The target was L-rhamnose mutarotase from Treponema maltophilum, and the binder was a nanobody.

Target sequence: MEKAFKMKLKPGCKAEYKKRHDAIWPELKKAISESGVYDYSIYLDEETLTLFAVQKVKPGSNPDKQKDMEIVRKWWDMMADIMDVNPDNSPVCTDLPCMFHMD

Starting nanobody: QVQLVESGGGLAQAGGSLRLSCAASGRTSSLKSSAWFRQPPGKEREFVAAGFFKNGVTYYADSVKGRFTISRDNAKNTVYLQMNSLKPEDTAVYYCAAGGIYALSTEEYYDYWGQGTQVTVSS

The predicted pose of the binder on its target:
């Protein structure tokens, strides 16, 4: 199943956002994969600072359980200074409906 | 350049405690994270603990969780590893590492390394 959502980057933070993801923690990568997520890409619209995430989710898995993982919360805390976040430092996310899919 | 010097190693009994220090000198303002690694006799170096300078995030290997605590004294540019409830398996050379990115267990992400301090835990 394919899932998409958007987040918001703070002004001036493009290079830092990329740098942090280029040095992604192996522990975080493992946690995301174990939650059933794969083929995960994040794109930036530089004009609006909108981050567009697209990922696939394995059948029967529940990626929302990532919020309960210690390593995920640590990543959120570390990223909170360069993104729009909720009070618990999770990224402010808006789900995006799939309008078209072709195999 | 940054220089890291470990101290505080030595001999301990099982169940005992030691505190390691890692003093940083030189151009330390660019550092974002520090870590402790250890090399047990005859084994490869392994991750122990990491900490970030900005937001206080810490991370521990499963084998030391609840027994070891990484901390920092910003005024002294010194990182500590408090080691409690020591076990013979904790016997190793302990290395301090630091770098300019927010790293955890990946050795290649740390630019600066100390020369190590020996910790020996007897049963």
């Amino acid at each position: 199943m394919e899932k998409a959502f958007k987040m918001k980057l703070k002004p001036g933070c493009k290079a830092e956002y990329k740098k942090r993801h280029d040095a992604i923690w192996p522990e975080l990568k493992k946690a995301i994969s174990e939650s059933g997520v794969y083929d995960y890409s994040i794109y930036l619209d530089e004009e609006t600072l909108t981050l567009f995430a697209v990922q696939k989710v394995k059948p029967g898995s529940n990626p929302d359980k990532q919020k309960d993982m210690e390593i995920v919360r640590k990543w959120w805390d570390m990223m909170a200074d360069i993104m729009d976040v909720n009070p618990d430092n999770s990224p402010v996310c808006t789900d995006l409906p799939c309008m078209f899919h072709m195999d | 350049q940054v220089q890291l010097v470990e101290s505080g190693g030595g001999l301990a009994q099982a169940g005992g405690s030691l505190r390691l220090s890692c003093a940083a000198s030189g151009r330390t303002s660019s550092l974002k994270s520090s870590a402790w690694f250890r090399q047990p006799p005859g084994k490869e170096r392994e991750f122990v603990a990491a900490g970030f300078f900005k937001n206080g995030v810490t991370y521990y290997a499963d084998s030391v969780k609840g027994r070891f605590t990484i901390s920092r004294d910003n005024a002294k540019n010194t990182v500590y590893l408090q080691m409690n409830s020591l076990k013979p398996e904790d016997t190793a050379v302990y290395y301090c590492a630091a770098g300019g990115i927010y790293a955890l267990s990946t050795e290649e992400y740390y630019d600066y390394w100390g020369q190590g301090t020996q910790v020996t835990v007897s049963s």

Both chains are numbered sequentially, without an antibody numbering scheme. The site was largely helical, with the target's hydrophobic W25, I71 and M78 lying among charged residues such as R20, E27, E70, K74, D77 and D81. The nanobody met it mainly through its CDR2 and CDR3 loops. All structures were computed, and every effect on binding reflects a prediction model's assessment of the interface rather than a measurement.

## Design 1: V57

The CDR2 swap V57→N scored below the starting nanobody. Valine had rested against target K74, whereas asparagine only grazed K74 and D77, and binder N55 lost its hydrogen bond to the D77 backbone. A nonpolar side chain probably suited the lysine's hydrocarbon stem better.

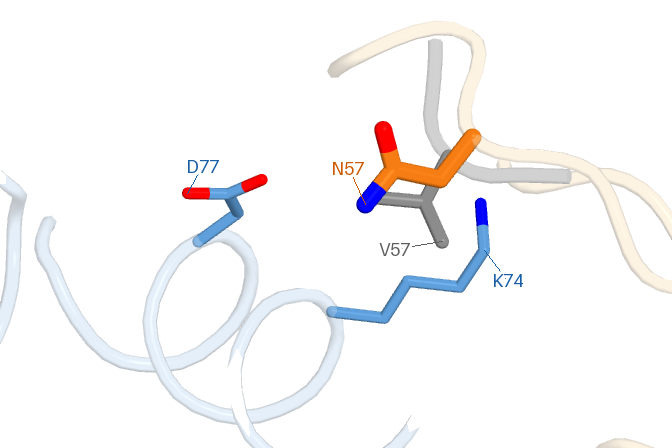
V57→N beside target K74 and D77, with the old side chain gray, the new one orange and target residues blue. Only one of the repeated predictions is pictured each time, with dashes for its possible hydrogen bonds; some don't hold up in repeat predictions, and the text doesn't count them.

## Design 2: L104

With L104→M in CDR3, predicted affinity fell. Leucine had touched target W25 and E27, but methionine kept only W25. The branched side chain may have filled this space better than a flexible, linear one.

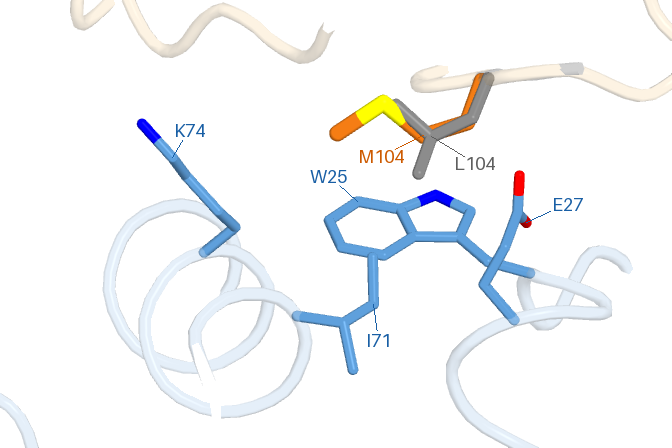
L104→M with target W25, E27, I71 and K74.

## Design 3: Y59

Y59→N in CDR2 brought a large predicted loss. The tyrosine had lain against target E27, I71 and K74, a surface that asparagine was probably too small to cover. The variant could not be placed reliably, leaving its contacts unknown.

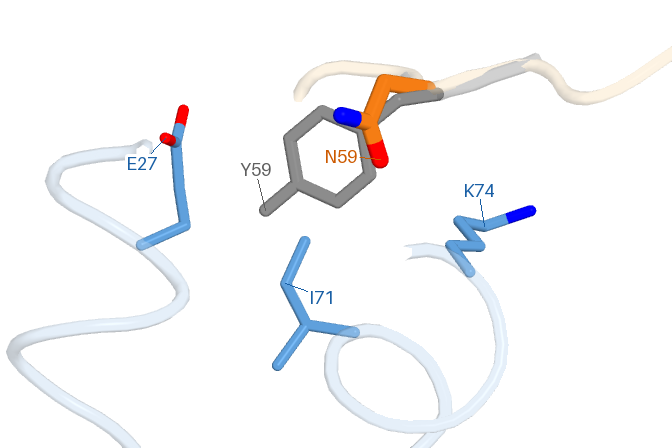
Y59→N overlaid on the earlier pose, near target E27, I71 and K74.

## Design 4: Y59, I101 and S105

Together, Y59→F, I101→V and S105→V were predicted to weaken binding. Phenylalanine retained target I71 and K74 but not E27, and V105 could not make serine's hydrogen bond to E27. Binder V101 settled against target K19 and A23, and the binder's G100 backbone bonded to K19. Removing the hydroxyls near E27 may have outweighed these additions.

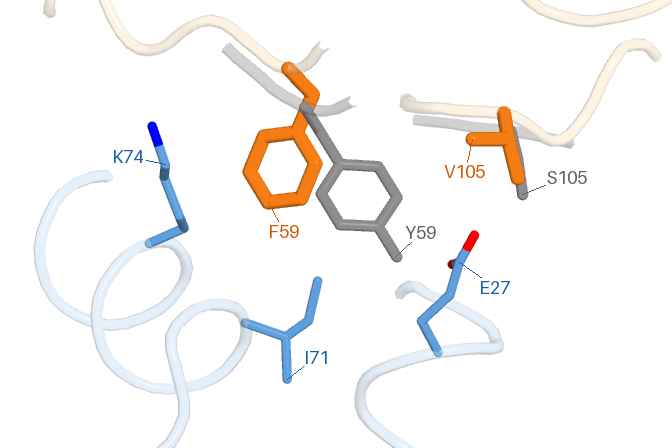
Y59→F and S105→V with target E27, I71 and K74.

## Design 5: N55, E107 and Y109

The combination N55→F, E107→A and Y109→R scored above the start. Arginine kept tyrosine's contact with target A23 and added hydrogen bonds to the A23 and I24 backbone, whose carbonyls are natural partners for its guanidinium group. F55 traded the bond to target D77 for packing against M78 and D81, while position 107 had no lasting contact before or after. Binder K32 gained a salt bridge to target E16, though close to the like-charged K19.

Arginine was a plausible contributor, but no swap was tested alone. All three were carried forward in the current lead.

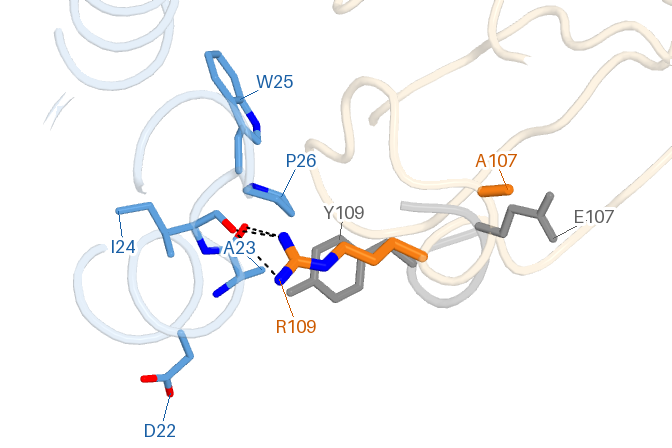
Y109→R and E107→A with target D22, A23, I24, W25 and P26.

## Design 6: S34, F55 and G100

Predicted affinity rose with S34→T, F55→N and G100→K. The restored N55 again bonded to the target's D77 backbone, while binder V57 gained packing against D77 and binder K54 against D81. T34 made no stable contact, K100 merely brushed target K19 as glycine had, and binder K32 lost both charge interactions. This became the current lead, suggesting that F55 had not been essential to the previous gain.

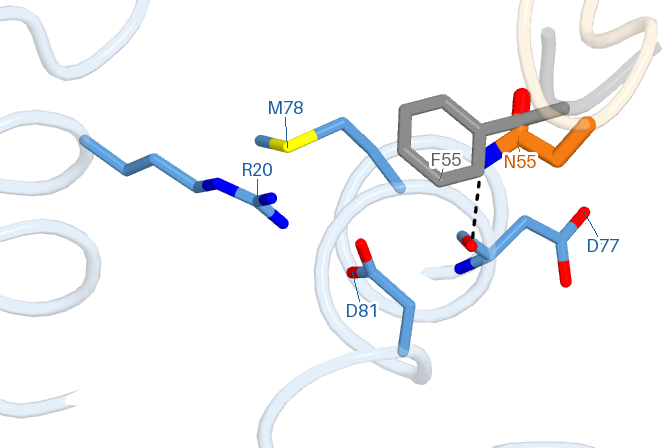
F55→N with target R20, D77, M78 and D81.

## Design 7: F52, N55 and Y102

F52→L, N55→V and Y102→G scored far below the current lead. F52 had covered target W25 and M78, while Y102 had pressed against R20 and M78 and bonded through its backbone to W25. Their replacements hardly reached the target. V55 touched M78, but binder K54 lost its salt bridge to target D81. Removing both rings probably hollowed out the hydrophobic center of the interface.

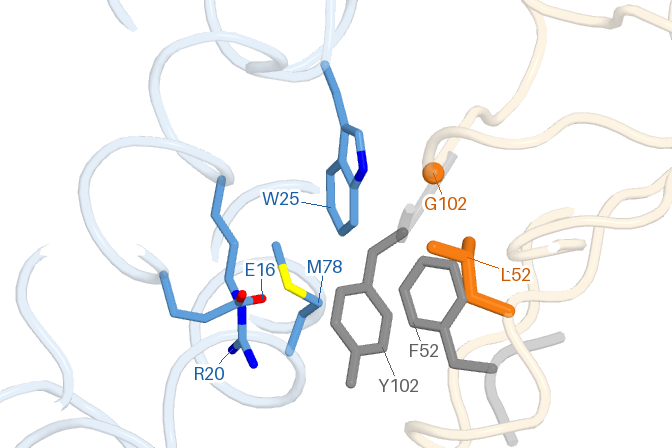
Y102→G and F52→L with target E16, R20, W25 and M78.

## Design 8: Y102

On its own, Y102→I was predicted to bind far worse. Isoleucine still contacted target R20 and M78, kept the backbone bond to W25 and even packed against it, although binder K54 lost packing with target D81. These contacts do not explain so large a drop, but tyrosine's broad, flat shape may have mattered.

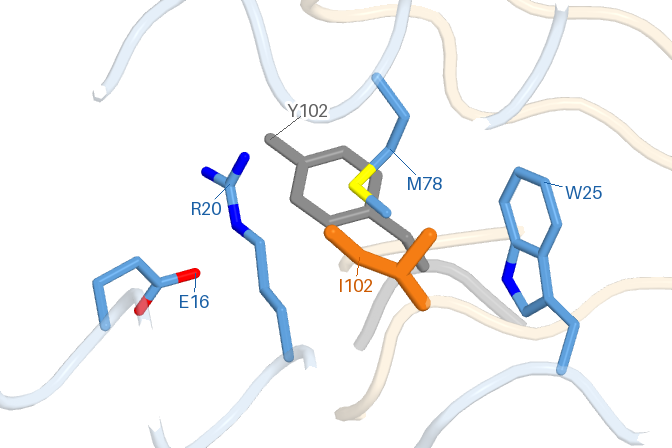
Y102→I with target E16, R20, W25 and M78.

## Design 9: F52, K54 and L104

A large predicted loss followed F52→W, K54→A and L104→I, and no dependable pose emerged. F52 and L104 had both touched target W25, so a bulkier ring and shifted branching may have spoiled that fit. Alanine also removed the charge that had paired with target D81.

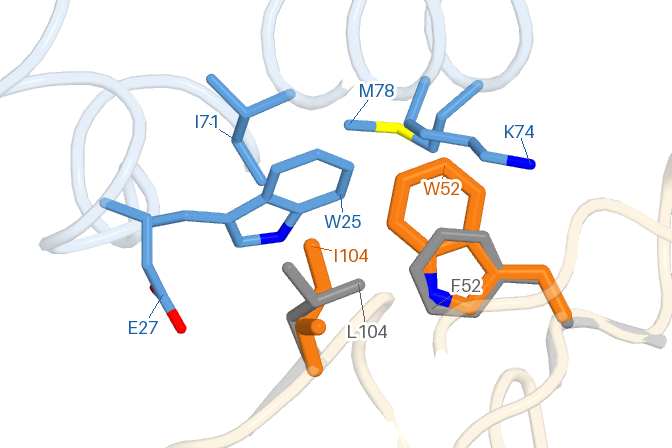
F52→W and L104→I overlaid on the earlier pose, near target W25, E27 and M78.

## Design 10: F52, N55 and Y102

Predicted affinity fell steeply with F52→N, N55→D and Y102→N. The nanobody's placement was uncertain, but small polar groups were presumably poor substitutes for the rings that had covered target W25 and M78.

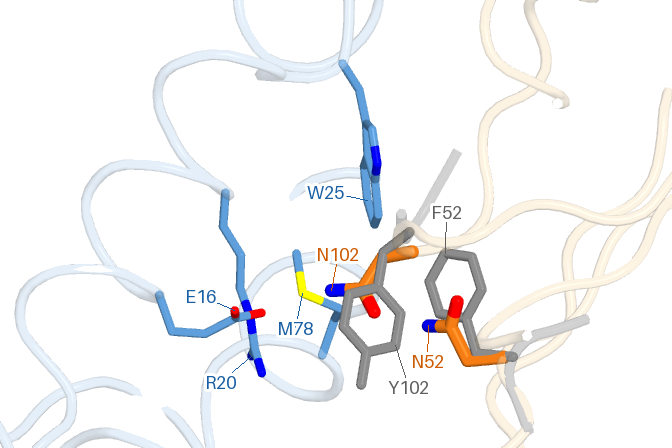
Y102→N and F52→N overlaid on the earlier pose, near target R20, W25 and M78.

## Design 11: F52, N55 and K100

F52→Q, N55→G and K100→N were predicted to weaken binding greatly. Glutamine only skimmed target W25 and M78, glycine lost the bond to D77, and N100 found no steady partner. The pose also shifted. Since Y102 was retained, the result hinted that F52 mattered in its own right.

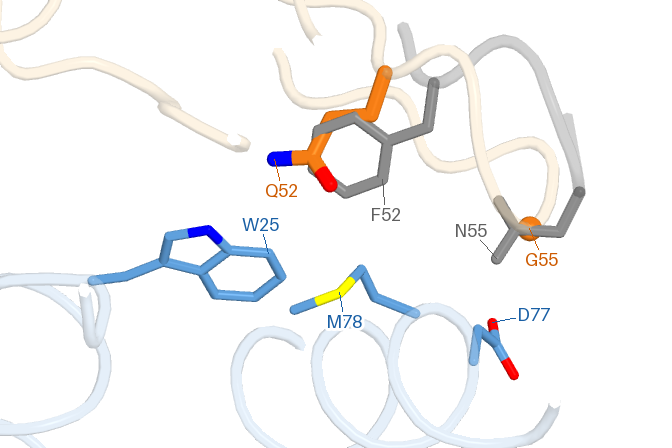
F52→Q and N55→G with target W25, D77 and M78.

## Design 12: N55, V57 and Y102

The design carrying N55→T, V57→Y and Y102→F scored far below the current lead and gave no trustworthy pose. Tyrosine may have crowded valine's place against target K74 and D77, or the hydroxyl at binder position 102 may have been needed. The effects could not be separated.

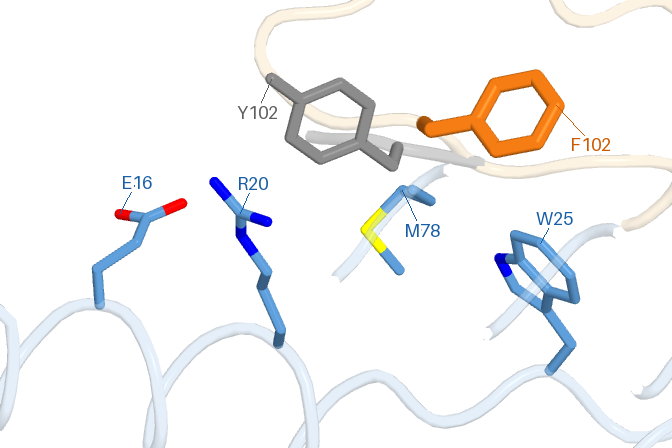
Y102→F overlaid on the earlier pose, near target R20, W25 and M78.

## Design 13: N55

N55→D left predicted affinity essentially unchanged. Aspartate lacks asparagine's donor group and lost the bond to the target's D77 backbone, but binder K54 gained a bond to the backbone of target M78, perhaps compensating. The current lead kept N55.

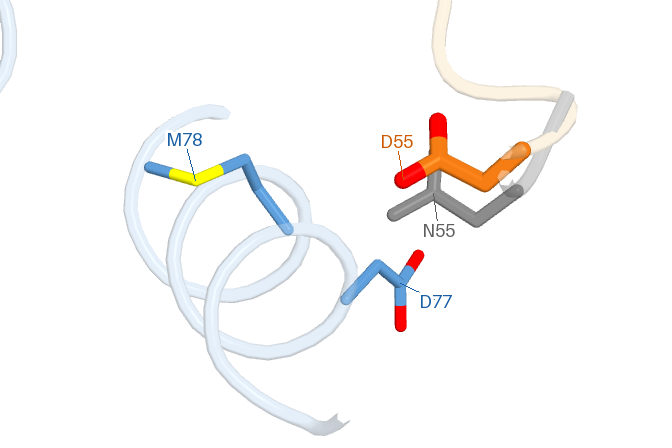
N55→D with target D77 and M78.

## Design 14: V57, G99 and R109

V57→I, G99→A and R109→E produced a large predicted loss. Isoleucine added target M78 to valine's contacts, and position 99 stayed out of the interface. Glutamate could not donate arginine's hydrogen bonds to the target's A23 and I24 backbone, a likely but unproven cause.

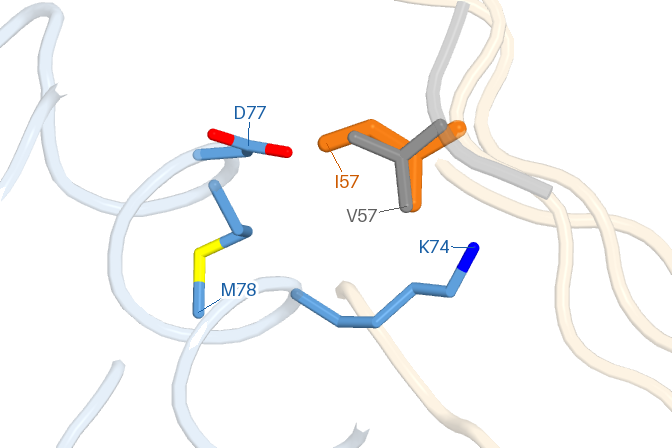
V57→I with target K74, D77 and M78.

## Design 15: N55, L104 and T106

With N55→D, L104→I and T106→I, the nanobody was predicted to bind much worse, and its position was unresolved. Because N55→D alone had been neutral, suspicion fell on the CDR3 swaps. L104 had leaned on target W25, while T106 had scarcely reached P26.

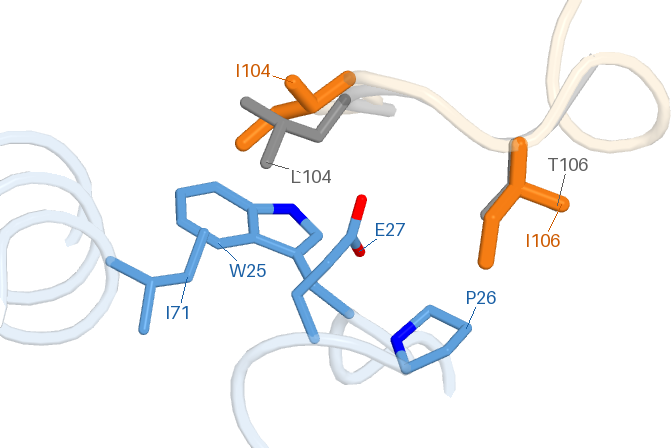
L104→I and T106→I overlaid on the earlier pose, near target W25, P26 and E27.

## Design 16: K32

K32→P in CDR1 gave a predicted gain. Lysine had only grazed target E16, and proline made no persistent contact. Elsewhere, binder N55 and V57 closed onto target M78, while F52 left it and binder K54 lost its packing and salt bridge with target D81. Proline may have stiffened CDR1 and adjusted the neighboring loops, though the contacts gave no clear explanation. This design became the current lead.

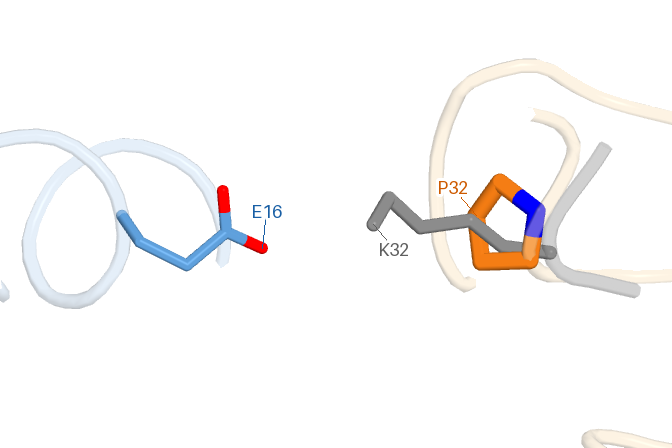
K32→P with target E16.

## Design 17: N55, Y59 and Y102

Predicted affinity fell sharply with N55→Y, Y59→G and Y102→I, and no credible pose was found. Glycine removed the ring that had met target E70 and I71, while Y55 replaced an asparagine now bonded to the target's M78 backbone. Y102→I had already been costly alone and probably contributed again.

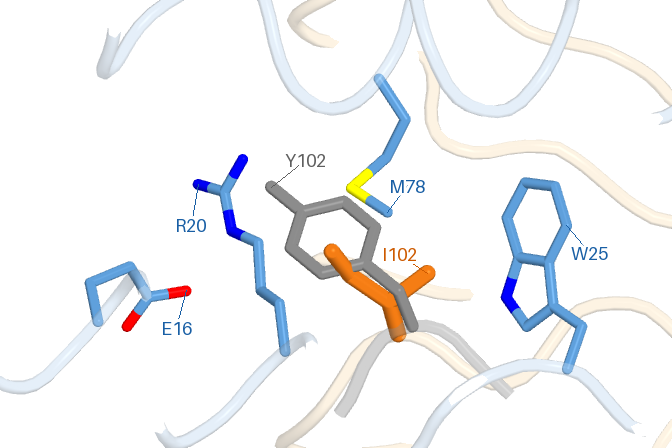
Y102→I overlaid on the earlier pose, near target R20, W25 and M78.

## The resulting nanobody

Design 16 was the best overall, scoring far above the start with a confidently predicted interface. It carried K32→P, S34→T, G100→K, E107→A and Y109→R.

Final sequence: QVQLVESGGGLAQAGGSLRLSCAASGRTSSLPSTAWFRQPPGKEREFVAAGFFKNGVTYYADSVKGRFTISRDNAKNTVYLQMNSLKPEDTAVYYCAAGKIYALSTAERYDYWGQGTQVTVSS

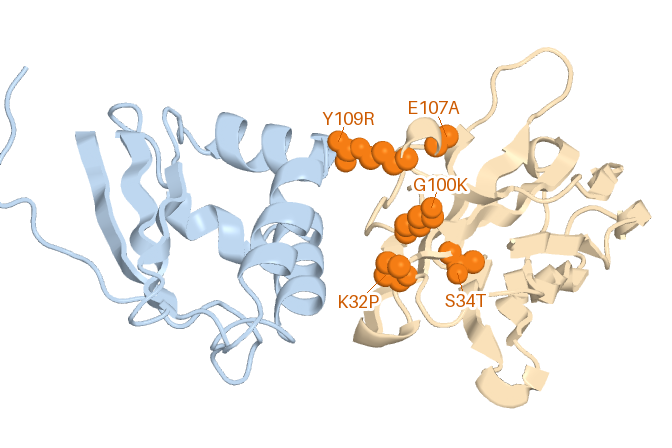
The final complex, with the target pale blue, the binder pale orange and side chains that differ from the start as orange spheres.

The predictions favored a binder that covered target W25 and M78 with aromatic F52 and Y102, supported by leucine at 104. They also favored tyrosine at 59 against target E70 and I71, and a compact nonpolar residue at 57 against K74. Around this core, the best design placed binder R109 on the target's A23 and I24 backbone, the S105 hydroxyl on target E27, the T58 backbone on target K74 and the K65 charge on target E70. Position 55 accepted asparagine or aspartate, and proline was preferred to lysine at 32.

The clearest swaps to avoid were those that removed the ring at 59 or 102, followed by asparagine at 57 and methionine at 104. Replacing F52 or S105, or making position 109 acidic, also accompanied predicted losses, although these were tested only in combination with other swaps.